Target, an LSM domain-containing protein from Enterococcus cecorum: MAGLKLWNYLRENVEVIDTKGRIYRGYVYDFVDEVDNEEEDEINIDLINRKFGAPLEITLYESQIKSIRILK

Starting antibody Fv: VH: QVQLVQSGAEVKKPGASVKVSCKASGYTFTRRSINWVRQAPRQGLEWMGMINRDDGAARYAQKFKDRVTMTRDTSTSTVYMELSSLRSEDTAVYYCARRAVNVPGGYAFAYWGQGTLVTVSS VL: DIVMTQTPLSLSVTPGQPASISCRSSESLGEGGAPTFLYWYLHKPGQPPQLLIYLVSNRASGVPDRFSGSGSGTDFTLKISRVEAEDVGVYYCMQSVMYPITFGGGTKVEIK

Binder residues carry H: or L:, target residues have no prefix, and numbering is sequential along each chain. The site lay mostly on strands. The heavy chain faced acidic D30, E42 and E57, while the light chain met hydrophobic I23, Y24, L47 and I58 and the loop around K51. All structures were modelled, and each outcome came from comparing predicted interfaces, not from measurement.

## Mutant 1

In L:G30->V + L:G33->K, the first glycine had no steady contact and the second shared a backbone hydrogen bond with I23. The pair ranked better than the start and became the reference, the design on which further substitutions were made. L:K33 kept that bond and packed against I23, and L:V30 gained a backbone hydrogen bond to K51, although L:E27 lost its salt bridge there. Either substitution may have helped.

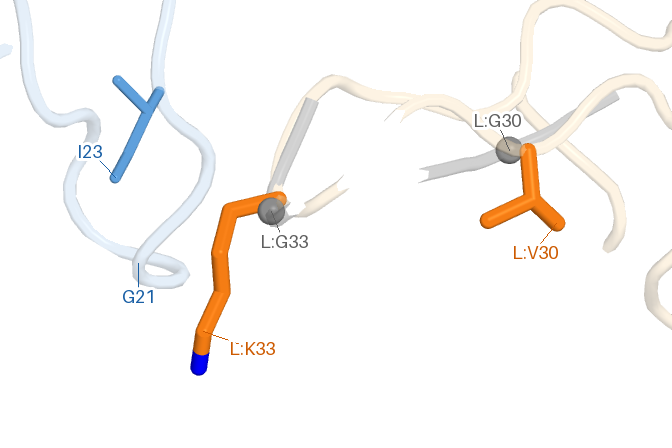
L:G30->V + L:G33->K near G21 and I23, with old side chains gray, new ones orange and target residues blue. Dashes in these pictures mark polar contacts in a single prediction; some don't hold up in repeat predictions, and the text doesn't count them.

## Mutant 2

H:R32->P replaced an arginine that formed a salt bridge with E42 and a hydrogen bond with N44. It was predicted to impair binding. No reliable pose emerged; proline cannot supply either side-chain interaction, a likely cause.

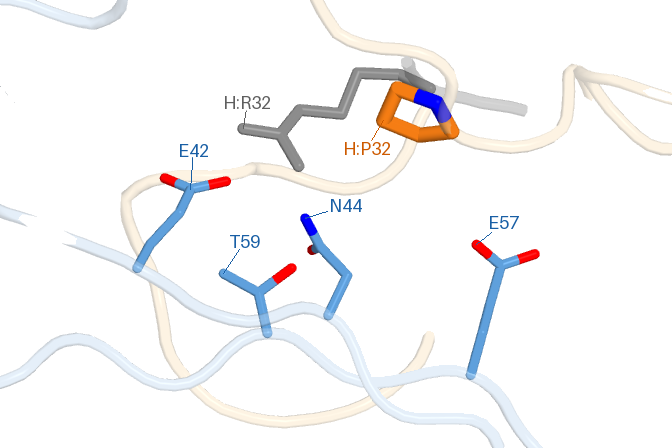
H:R32->P with E42, N44, E57 and T59.

## Mutant 3

L:V97->Q changed a valine that lay against F52 and made a backbone hydrogen bond to R50. The mutant ranked worse. Its placement was uncertain, but a longer, polar side chain may suit F52 poorly.

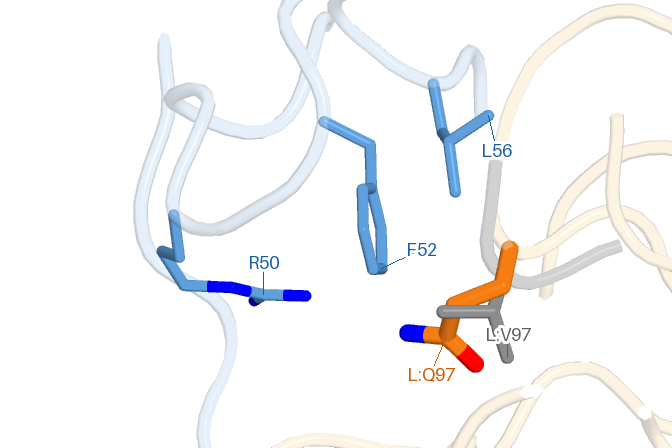
L:V97->Q with R50, F52 and L56.

## Mutant 4

L:A34->L enlarged an alanine that only grazed I23. This was expected to enhance affinity and was kept. The leucine packed against Y24 and L47, probably burying enough hydrophobic surface to outweigh the lost bond between L:V30 and K51.

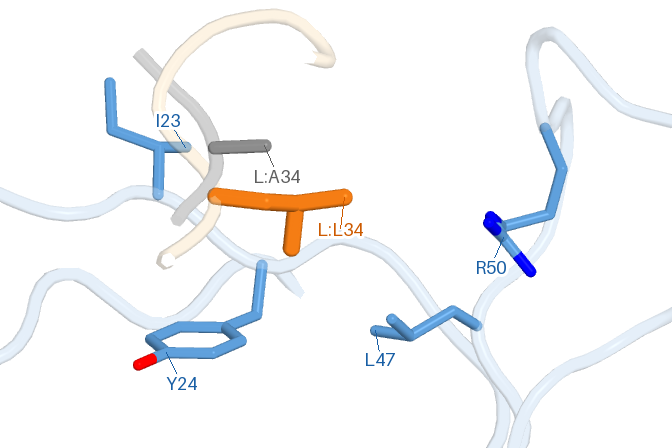
L:A34->L with I23, Y24, L47 and R50.

## Mutant 5

Before H:V103->T + L:L34->H + L:P35->L + L:N58->R, the valine had no steady partner, the leucine met Y24 and L47, the proline met R22 and Y24, and the asparagine brushed K20. By the model, the mutant was far less likely to bind. It could not be placed reliably, perhaps because both residues covering Y24 had changed.

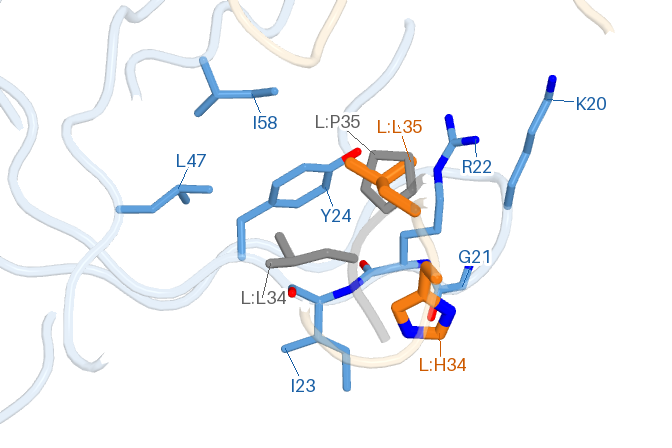
L:L34->H + L:P35->L overlaid on the earlier pose, near R22, Y24 and L47.

## Mutant 6

H:N102->L + L:V97->K altered an asparagine marginally touching Y61 and the valine beside R50 and F52. A large reduction in affinity was expected. H:L102 made only glancing contacts; L:K97 kept the backbone bond but lost F52, as did L:I2. Positive charge may be unwelcome near R50 and K51, though the lysine was not tested alone.

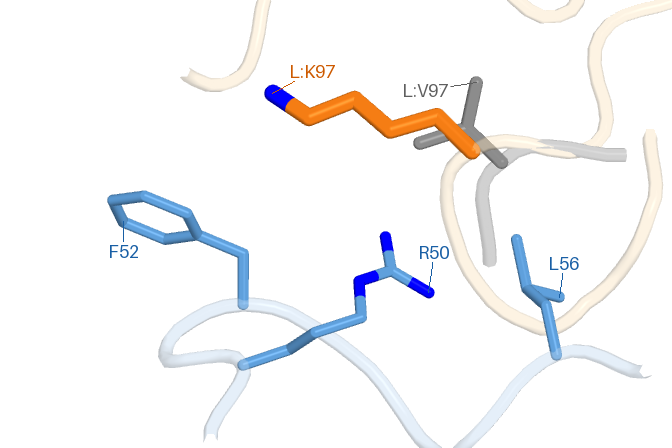
L:V97->K with R50, F52 and L56.

## Mutant 7

H:N52->R lengthened a residue that scarcely reached E57. The ranking was about level, and the reference stayed. The arginine packed against Y29 and paired with D46, while H:R53 gave up those contacts for D30 and E42, suggesting a reshuffle with little net gain.

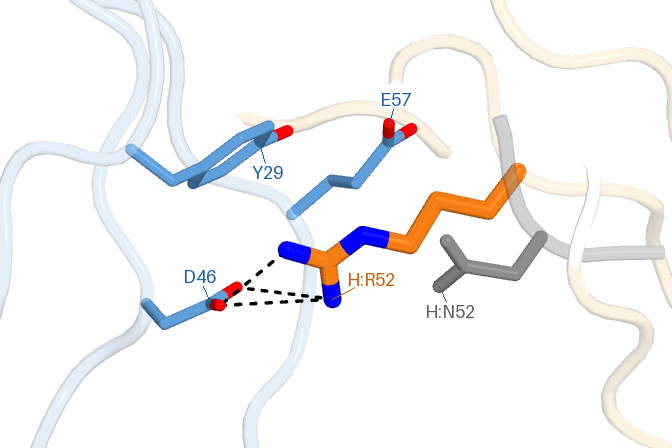
H:N52->R with Y29, D46 and E57.

## Mutant 8

L:M98->F exchanged a methionine resting on F52. It ranked far worse. The new ring still met F52, but L:I2 lost that contact and H:Y107 stopped packing against E57. A rigid ring may fit here less well than flexible methionine.

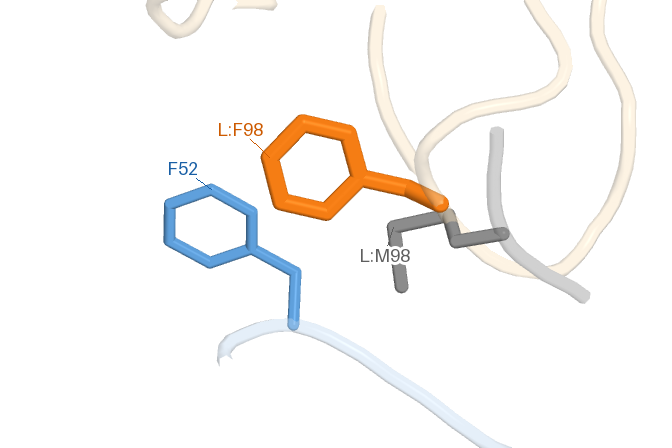
L:M98->F with F52.

## Mutant 9

H:R32->S + L:V30->W replaced the arginine bonded to E42 and N44 and a valine skimming K51. The pair was predicted to impair binding. Serine held no steady contact, tryptophan still only skimmed K51, and L:E31 lost packing against R50 and K51. Losing the arginine plausibly contributed, as in mutant 2.

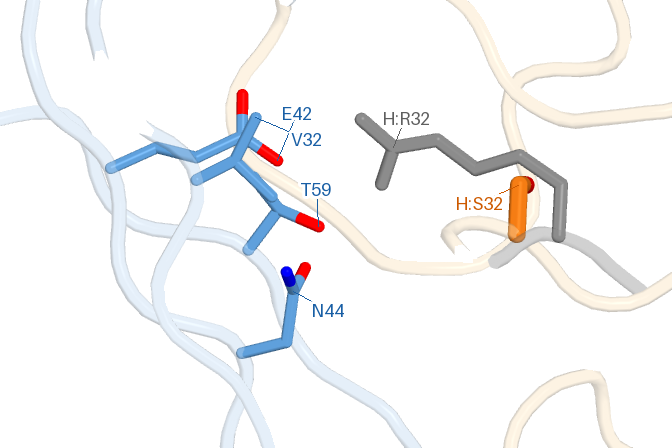
H:R32->S with V32, E42, N44 and T59.

## Mutant 10

L:P35->M changed the proline lying against R22 and Y24. Binding became far less likely, by the model. No dependable pose was found; the proline ring may both supply packing and hold CDR-L1 in shape.

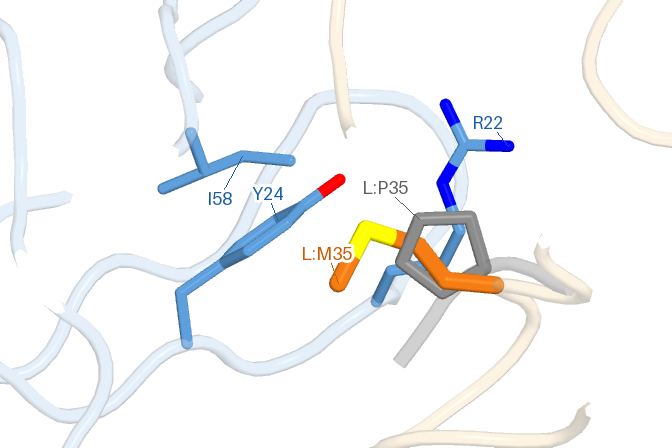
L:P35->M overlaid on the earlier pose, near R22, Y24 and I58.

## Mutant 11

H:V103->P altered a CDR-H3 residue without a steady target contact. The mutant ranked better and became the reference. Proline made no lasting contact either, but H:R99 gained a hydrogen bond to Y29. The benefit may have been indirect, through a stiffer loop.

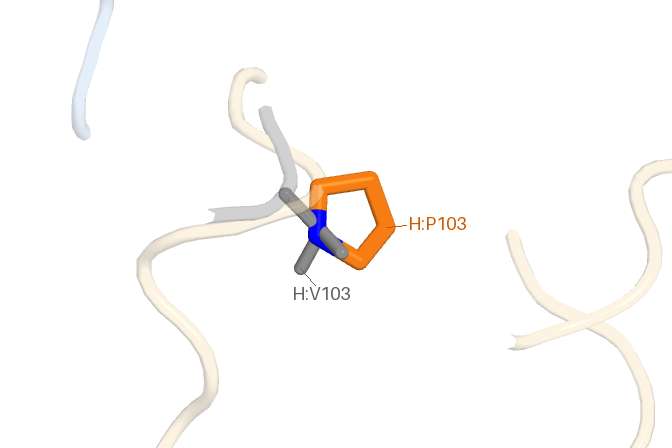
H:V103->P, with no target residue close enough to draw.

## Mutant 12

L:V97->A trimmed the valine contacting R50 and F52. Predicted binding was essentially unchanged, and valine stayed. Alanine preserved both the backbone bond and the packing, so a small nonpolar side chain appeared sufficient.

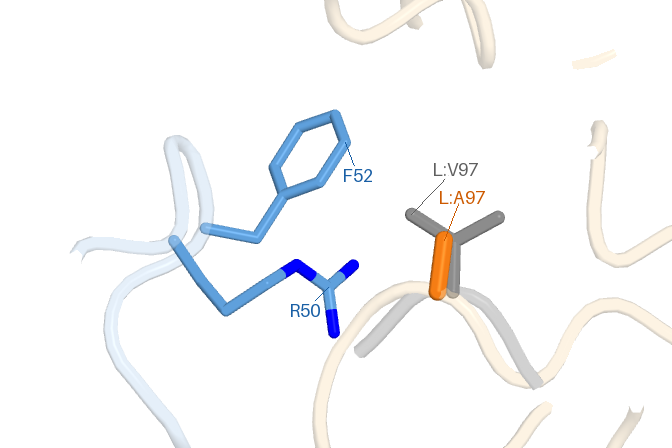
L:V97->A with R50 and F52.

## Mutant 13

In H:R59->I + L:L34->F + L:S96->N + L:V97->I, the arginine had grazed A54 and the serine L56; the leucine had met Y24 and L47, and the valine R50 and F52. The set was expected to reduce affinity sharply. L:F34 contacted R25, L47 and R50 but not Y24, L:I97 lacked the backbone bond, and H:R99 lost its salt bridge with E57. Added bulk may have shifted the interface, though no single cause was isolated.

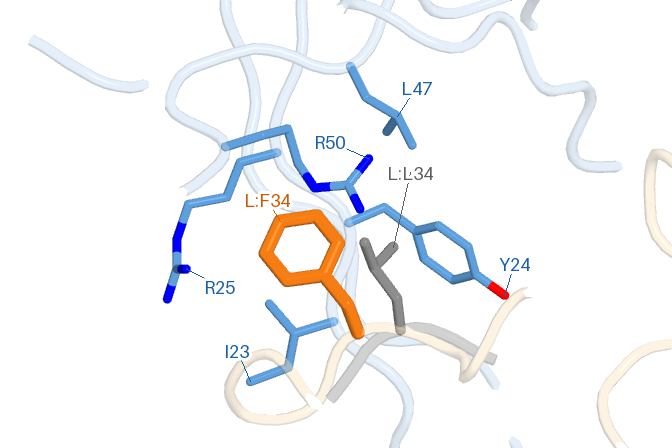
L:L34->F with Y24, R25, L47 and R50.

## Mutant 14

L:S96->N + L:Y99->F changed two residues lightly touching L56, the tyrosine also brushing A54 and P55. This mutant ranked far worse. L:F99 packed against A54 and L:N96 remained peripheral, while H:R32 and H:R99 lost hydrogen bonds to N44 and Y29, respectively. The local contacts did not explain so large a drop.

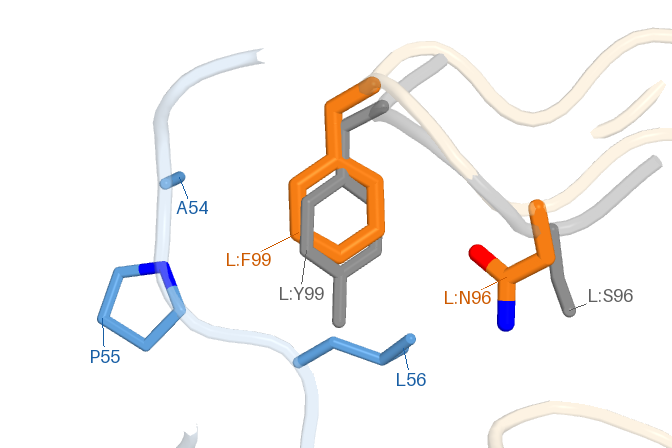
L:S96->N + L:Y99->F with A54, P55 and L56.

## Mutant 15

Before H:N52->R + H:V101->D + H:Y107->N + L:I101->F, the valine packed against T59 and the tyrosine against L56 and E57; the other two had no steady partners. The combination was predicted to improve binding, and all four were carried forward. H:R52 engaged Y29 and D46, H:D101 made a backbone hydrogen bond to Y61, and L:F101 covered L56, which H:N107 only brushed. Since H:N52->R alone had been neutral earlier, the gain probably needed at least one other substitution.

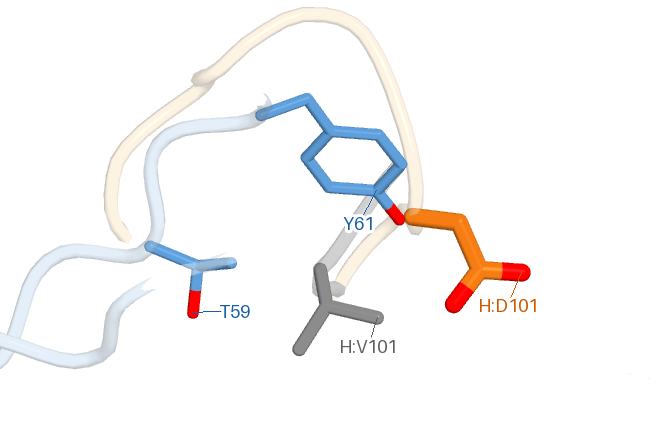
H:V101->D with T59 and Y61.

## Mutant 16

L:L34->T shortened the leucine on Y24 and L47. Expected affinity fell steeply. Threonine hydrogen-bonded to the I23 backbone, apparently a poor exchange for leucine's hydrophobic packing.

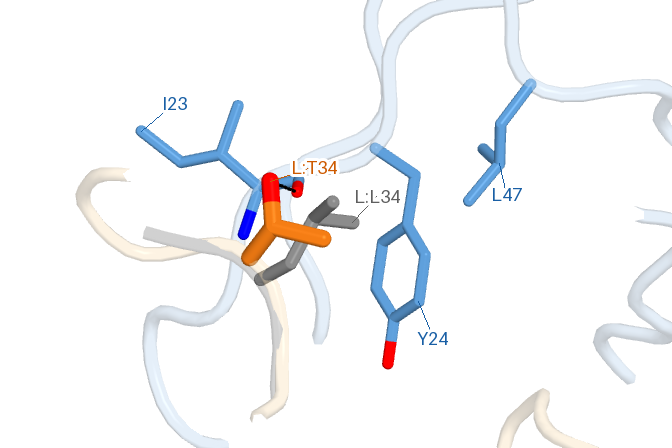
L:L34->T with I23, Y24 and L47.

## Mutant 17

L:L29->D put a charge at a position with no steady target contact. It was predicted to impair binding severely. Aspartate found no partner either, and contacts from L:I2 to F52, L:E31 to R50 and H:R31 to E42 were lost. The leucine may support CDR-L1 from within.

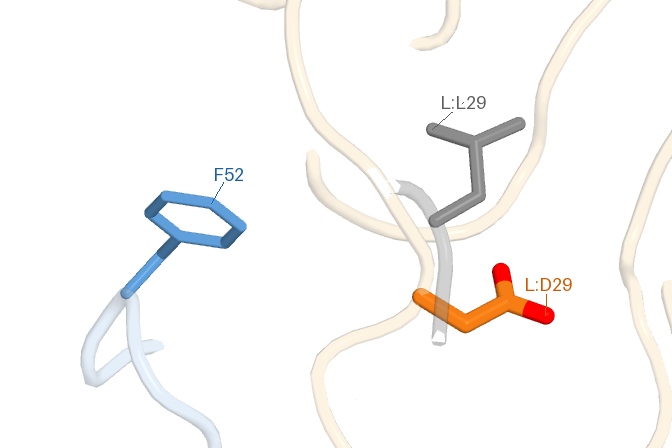
L:L29->D with F52.

## Mutant 18

H:R31->H + H:D54->N + L:K33->F + L:M98->Q replaced residues contacting E42, Y29, I23 and F52, respectively. The mutant ranked worse. The last three positions kept their contacts, but H:H31 traded the salt bridge for packing against V32, D36 and N37, and H:R52 left Y29. Less positive charge near the acidic patch is one possible cause.

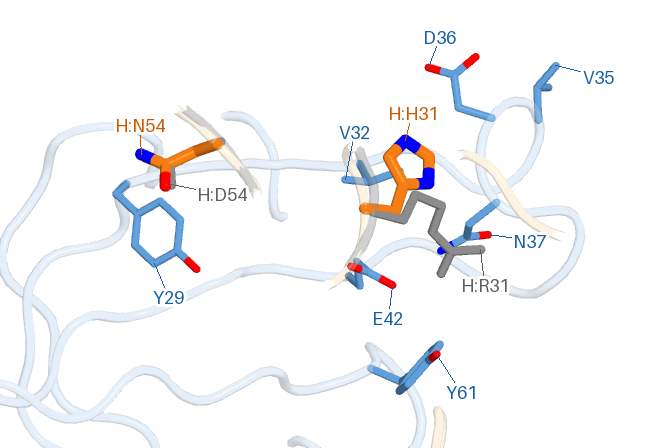
H:R31->H + H:D54->N with Y29, V32, D36, N37 and E42.

## Final design

Mutant 15 was the overall best and ranked far better than the start. It carried H:N52->R + H:V101->D + H:V103->P + H:Y107->N + L:G30->V + L:G33->K + L:A34->L + L:I101->F.

Its sequence: VH: QVQLVQSGAEVKKPGASVKVSCKASGYTFTRRSINWVRQAPRQGLEWMGMIRRDDGAARYAQKFKDRVTMTRDTSTSTVYMELSSLRSEDTAVYYCARRADNPPGGNAFAYWGQGTLVTVSS VL: DIVMTQTPLSLSVTPGQPASISCRSSESLVEGKLPTFLYWYLHKPGQPPQLLIYLVSNRASGVPDRFSGSGSGTDFTLKISRVEAEDVGVYYCMQSVMYPFTFGGGTKVEIK

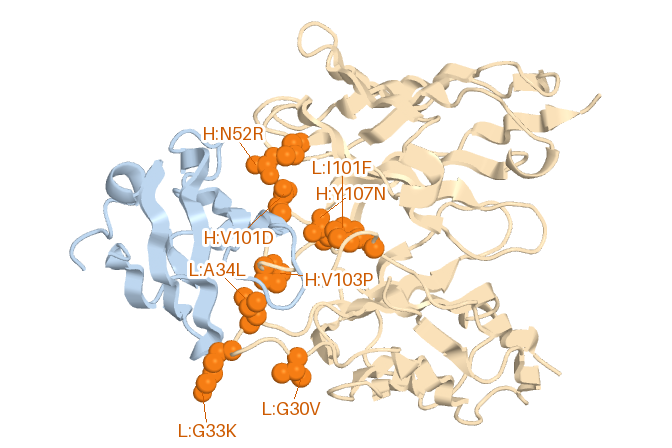
The final complex, with the target pale blue, the binder pale orange and side chains differing from the start as orange spheres.

## What the target wants

On the heavy chain, the predictions favored arginines facing the acidic patch: H:R31 and H:R32 at E42, H:R52 at D46 and H:R53 at D30. On the light chain, they favored well-fitted nonpolar side chains: leucine at L:34 on Y24 and L47, proline at L:35, and valine or alanine at L:97 with methionine at L:98 against F52. Aromatic L:F37, L:Y99 and L:F101 surrounded L56, L:E31 paired with R50, and L:33 bonded to I23 through its backbone with every residue tried. H:P103 and L:L29 were preferred without steady contacts, probably for loop shape.

The predictions argued against replacing H:R32 or L:P35, placing polar residues at L:34 or L:97, and introducing phenylalanine at L:98 or aspartate at L:29.